The target was small archaeal modifier protein 1.

Target sequence: MNWKLFADLAELAGDKHVSVDVEDGATVEDALEALLADRPALEDRVLEDGELRSQINILRNGTNVLTQEEGLETDLEAGDELALFPPVSGG

Starting nanobody (VHH), numbered sequentially along the chain: QWQLVESGGGLVQAGGSLRLSCTASGFLVSEISMGWYRQTAGNEREWVAFILSNGAIVYADSVKGRFTISRDNAKNTVYLQMNSLKPEDTAVYYCAAEDDGVVGPSWGQGTPVTVSS

Backbone model:
Amino acid sequence: MNWKLFADLAELAGDKHVSVDVEDGATVEDALEALLADRPALEDRVLEDGELRSQINILRNGTNVLTQEEGLETDLEAGDELALFPPVSGG
Amino acid sequence: QWQLVESGGGLVQAGGSLRLSCTASGFLVSEISMGWYRQTAGNEREWVAFILSNGAIVYADSVKGRFTISRDNAKNTVYLQMNSLKPEDTAVYYCAAEDDGVVGPSWGQGTPVTVSS
Repeated sequence: MNWKLFADLAELAGDKHVSVDVEDGATVEDALEALLADRPALEDRVLEDGELRSQINILRNGTNVLTQEEGLETDLEAGDELALFPPVSGG
Repeated sequence: QWQLVESGGGLVQAGGSLRLSCTASGFLVSEISMGWYRQTAGNEREWVAFILSNGAIVYADSVKGRFTISRDNAKNTVYLQMNSLKPEDTAVYYCAAEDDGVVGPSWGQGTPVTVSS
């Protein structure tokens, strides 16, 4: 599963593209957990008190999962592309 | 060498509209994720809108419904149509290119936008 990281997330991770391993039937949440485990420096920009920050945008194949799909529980399929955008204020 | 040239900024009354342009050279805007950032005095740059290489579009919450990003591949240009402008939209606006081979965006010089109340 491939994450593309935008804005300052790429600098924090040291890469614009991060591949993570997920099982068949994985959700967006599973892929996000794998990303944060692989790149712990991202955690404070993405989570607040263990919860996803409200200003985060996550796209699956160009569709915002939080507003247009099932949020973190959105099912992933083989060949899906994920994109992560950080909060815009307060960084 | 990648270059980005922004234009279209200026002074506008609240409620008005502006269209910003960003003309690229050295790469194709159709192949690169392109975006707009803005910066107010004393603050860090913040992203405003992106149009991804696959054509997906994302906006910051503060501009959703008012701003529209688009691209014209024949002119190698990205636009930001800004409608219903507010004084808090006052900033220097920067075009950005997200090169997959380099961490961090490539920037233009910026175009100032002032929205008077």

All structures and binding outcomes here came from computed models of the complex, and none was measured.

Round 1 tested S33R in the binder's CDR1, where the serine rested against target F6. The binder with S33R was predicted to fall far short of the starting design, which remained the reference. No reliable pose emerged. Arginine may have been too long for the site, and its positive charge probably sat badly near target K4 and K16.

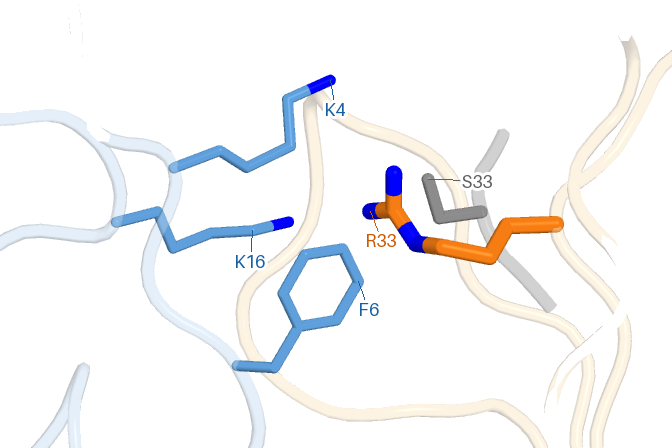
S33R with target K4, F6 and K16, showing the old side chain in gray, the new one in orange and target residues in blue. Here and below, any dashes link polar atoms that lie close in one sampled model; the text follows the consensus of the predictions, so the two can differ.

Round 2 made G104W in CDR3, where the glycine only grazed target E11 and K16. The variant was predicted to lose much of its affinity and was dropped. It could not be placed on the target with confidence, so crowding by the large indole ring was only a plausible guess.

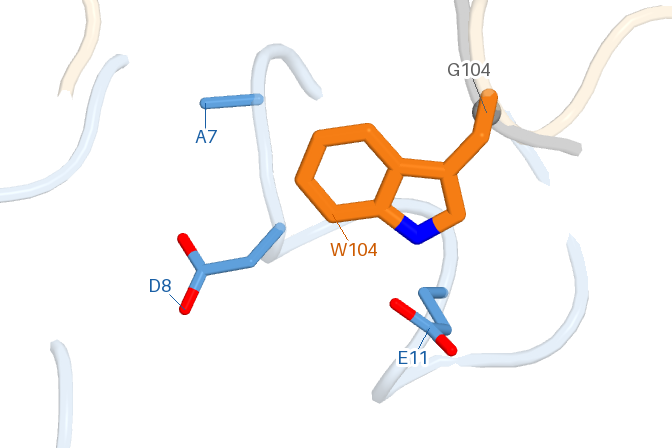
G104W with target A7, D8 and E11.

Round 3 tried E98W in CDR3. The glutamate lay against target F6 and formed a salt bridge with target K16. The prediction classed the edit as strongly affinity-reducing, and E98 stayed. The modelled pose was uncertain, but tryptophan could not supply the charge for that salt bridge and may also have been too bulky.

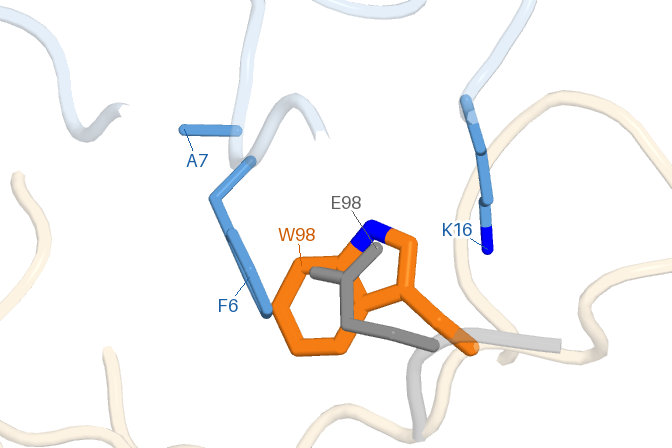
E98W, with the variant laid onto the earlier design's pose, beside target F6, A7 and K16.

Round 4 introduced A56G in CDR2, removing a methyl group that sat against target G62. The variant's predicted grip was far tighter than before, and it became the reference. G56 only brushed target L59 and G62, but binder N54 gained a hydrogen bond to target E81, and binder V58 met target L59. Losing the side chain probably let CDR2 settle closer to the target.

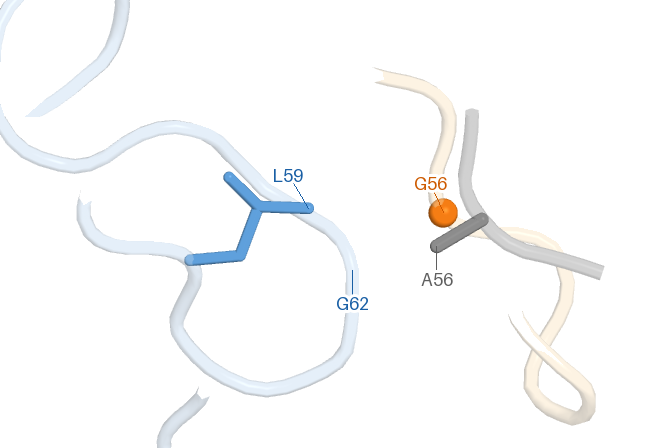
A56G with target L59 and G62.

Round 5 tested P105Q at a CDR3 proline in marginal contact with target K16. Relative to the reference, the modelled interaction was about as strong, and the edit was not kept. Q105 found no lasting partner. Nearby contacts shifted: among other changes, binder D99 gained a salt bridge to target K4, while binder D99 and V102 lost backbone hydrogen bonds to target K16. Gains and losses may have cancelled.

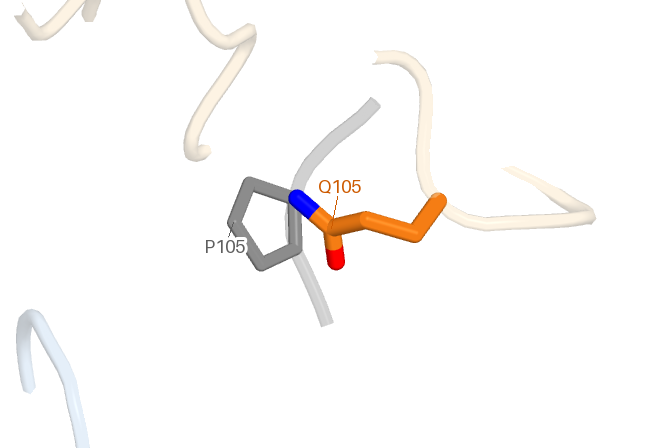
P105Q, with the old binder laid onto the new pose and no target residue near enough to draw.

Round 6 tried E98Y, replacing the glutamate that touched target F6 and paired with target K16. The prediction marked it as probably a worse binder, and it was set aside. Y98 still met F6 and added a hydrogen bond to the backbone of target A7, but the salt bridge was gone, as was the contact of binder W47 with target P86. The new bond apparently could not make up for the charge pair.

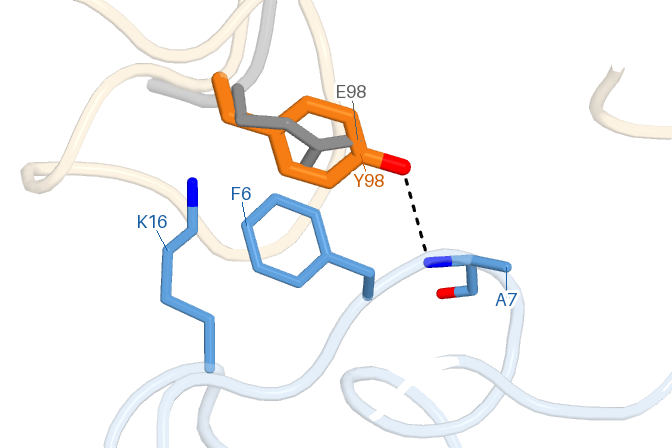
E98Y with target F6, A7 and K16.

Round 7 made D100N in CDR3. The aspartate formed a salt bridge with target K4 and both hydrogen-bonded to and leaned on target H17. The binder with D100N was predicted to underperform the reference, so D100 stayed. N100 kept only a faint contact with H17. Since asparagine is nearly the same size, the missing charge was the likely cause.

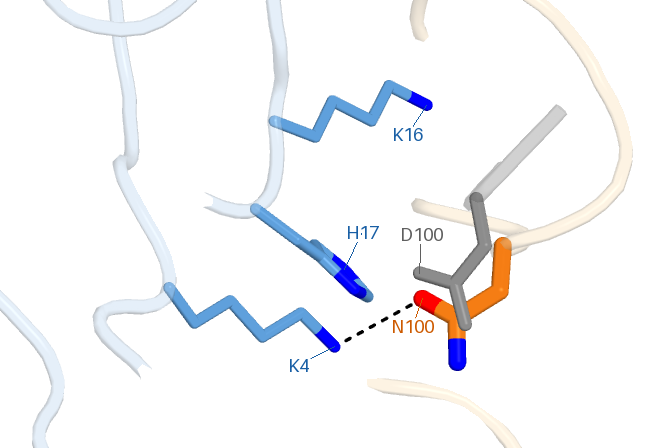
D100N with target K4, K16 and H17.

Round 8 introduced V103I in CDR3, where the valine lay against A10 and E11 of a target helix. The variant was predicted to gain affinity and became the reference. I103 kept those contacts, reached target D15 and made a backbone hydrogen bond to target K16. The extra carbon probably filled space beside the helix while preserving the branched shape.

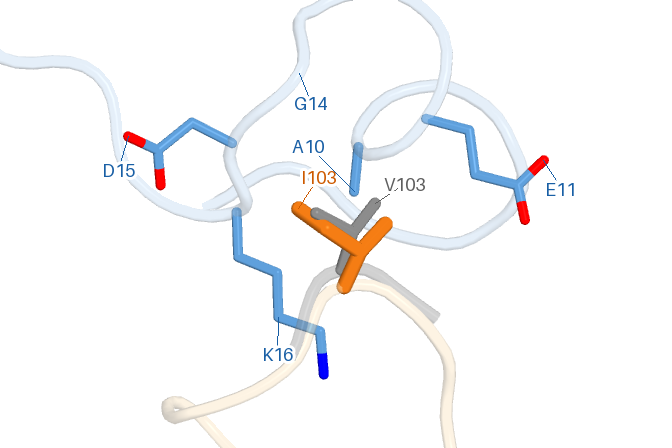
V103I with target A10, E11, G14, D15 and K16.

Round 9 tested D100S at the aspartate bonded to target K4 and H17. Its computed classification was affinity-reducing, and it was dropped. S100 held no stable contact, although binder G104 gained a backbone hydrogen bond to target K16. As with asparagine, a neutral polar group seemed a poor substitute for the carboxylate.

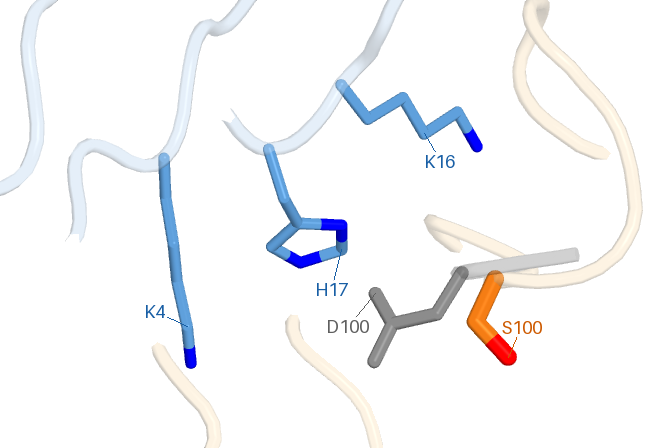
D100S with target K4, K16 and H17.

Round 10 tried S33D at the serine beside target F6. The variant's modelled grip was tighter than before, and it was carried forward as the reference. D33 kept the F6 contact and added a salt bridge to target K4. Taken with S33R, this suggested that the nearby lysine favored a short, acidic partner.

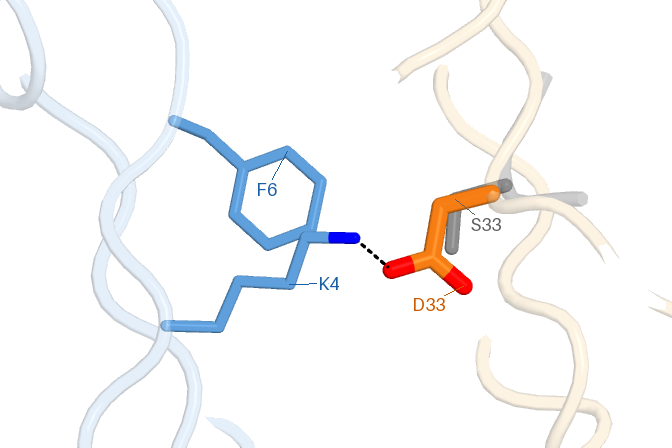
S33D with target K4 and F6.

Round 11 made G104E at a glycine that now had a backbone hydrogen bond to target K16. The edit left the predicted interaction about level with the reference and was not adopted. E104 had no persistent contact, and the bond from binder N54 to target E81 disappeared. The contacts did not explain why these losses cost so little.

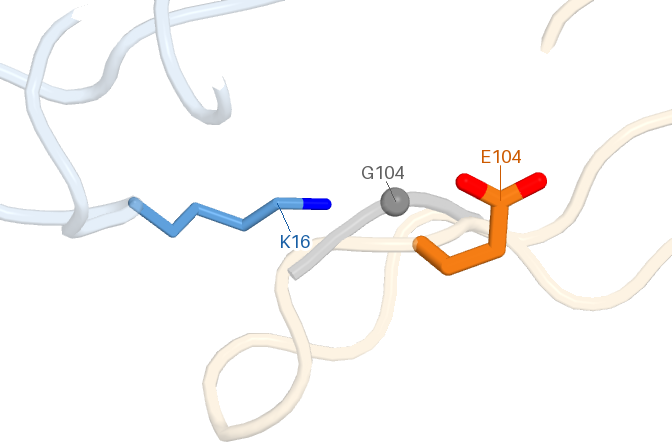
G104E with target K16.

Round 12 tested G56V, where the glycine lightly touched target L59 and G62. The variant was predicted to be a much worse binder and was discarded. V56 pressed against G62. Binder Y37 gained contact with target A7, but binder L52, N54 and E98 lost contacts with target F85, E81 and F6, respectively. The branched side chain probably propped CDR2 away and disturbed the wider interface.

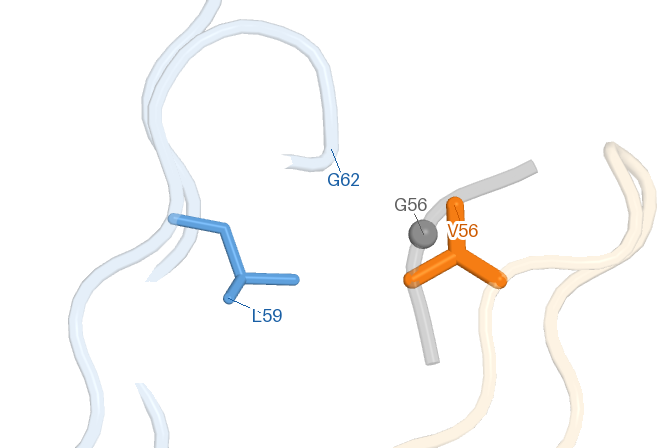
G56V with target L59 and G62.

Round 13 tried G56A, restoring the starting residue where glycine skimmed target L59 and G62. The binder with G56A was expected to bind less well than the reference, and G56 stayed. Alanine again sat on G62, and binder N54 lost its bond to target E81. In agreement with round 4, even a methyl group seemed to hinder close approach.

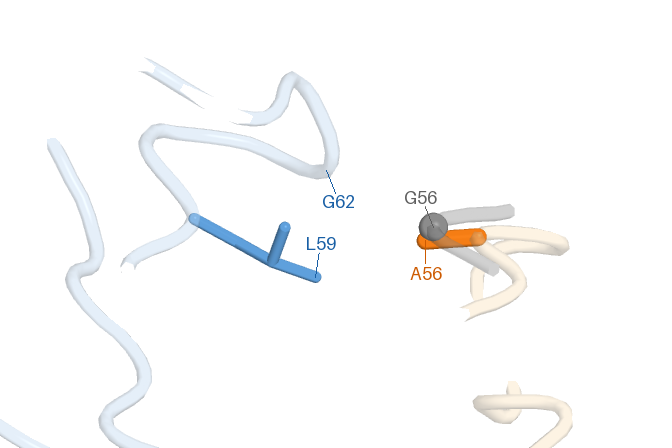
G56A with target L59 and G62.

Round 14 introduced E98D, shortening the acid that lay on target F6 and paired with target K16. The variant was predicted to lose affinity and was not kept. D98 formed salt bridges with target K4 and K16 but no longer rested on F6. Charge alone therefore seemed insufficient, with glutamate's extra methylene probably supplying useful contact with the ring.

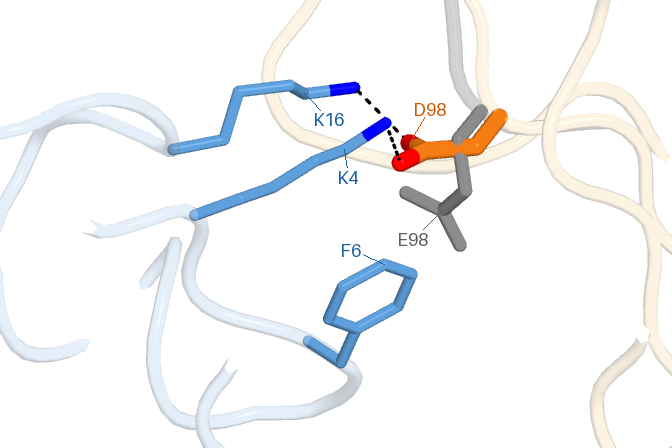
E98D with target K4, F6 and K16.

Round 15 made G56M at the glycine in slight contact with target L59 and G62. The prediction classed it as strongly affinity-reducing, and the reference stood. M56 lay against G62 and binder Y37 met target A7, while binder L52, N54 and D99 lost contacts with target F85, E81 and K16, respectively. A flexible side chain apparently obstructed the loop much as a branched one had.

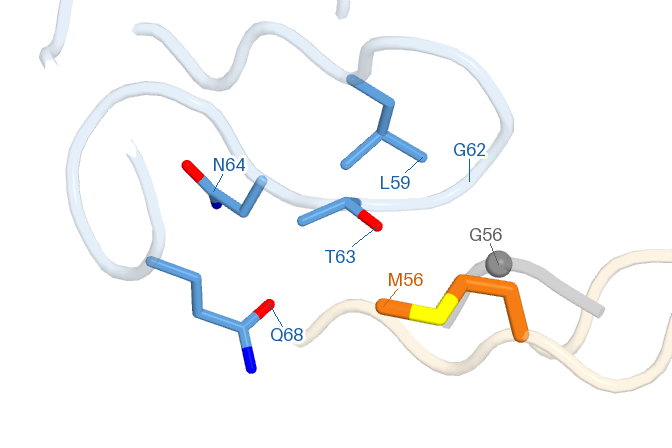
G56M with target L59, G62, T63, N64 and Q68.

Round 16 tested I57V in CDR2, where the isoleucine scarcely reached target L59 and G62. The predicted grip was about as tight as before, and I57 was retained. V57 made the same glancing contacts, so the deleted carbon had probably contributed little to the interface.

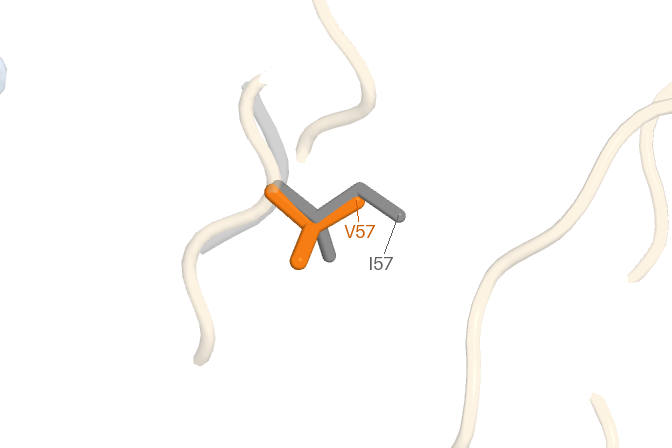
I57V, with no target residue near enough to draw.

Round 17 tried F50L in CDR2, where the phenylalanine lay against target F6 and F85. Relative to the reference, the edit made the predicted interaction far weaker, and it was rejected. L50 kept F85 but lost F6. Leucine probably lacked the reach and flat aromatic face needed to span both target rings.

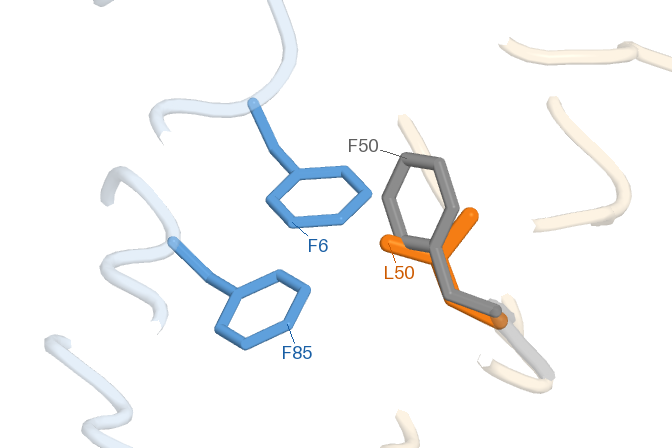
F50L with target F6 and F85.

The best design overall was the reference established in round 10, carrying S33D/A56G/V103I. It was predicted to bind far better than the start, and its interface was modelled with confidence.

Final sequence: QWQLVESGGGLVQAGGSLRLSCTASGFLVSEIDMGWYRQTAGNEREWVAFILSNGGIVYADSVKGRFTISRDNAKNTVYLQMNSLKPEDTAVYYCAAEDDGVIGPSWGQGTPVTVSS

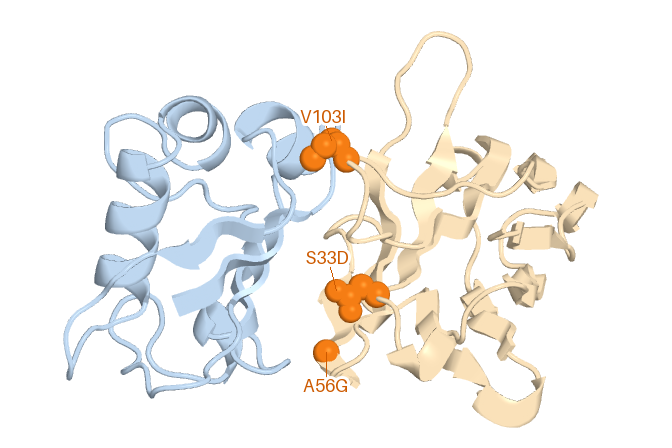
The whole final complex, with the target in pale blue, the binder in pale orange and side chains that differ from the start as orange spheres.

Overall, the predictions favored a binder that covered target F6 and F85 with hydrophobic side chains and met target K4 and K16 with acids. Binder F50 and L52 contacted both rings, and the aromatic side chain was preferred to leucine at 50. Framework W47 lay against target A7, F85, P86 and V88, though neither it nor L52 was varied. The favored binder acids were aspartate at 33 and 100, facing K4, and glutamate at 98, long enough to touch F6 while pairing with K16. Shape mattered too: glycine at binder 56 appeared to leave room for the target loop at G62, while isoleucine at binder 103 covered more surface beside the target helix than valine.

The binder edits to avoid, by these predictions, were adding a side chain at 56, neutralizing 100, placing arginine at 33 or tryptophan at 104, and making 98 shorter or aromatic. I57V, G104E and P105Q were tolerated without benefit, and an added acid improved predicted binding only where it reached a target lysine.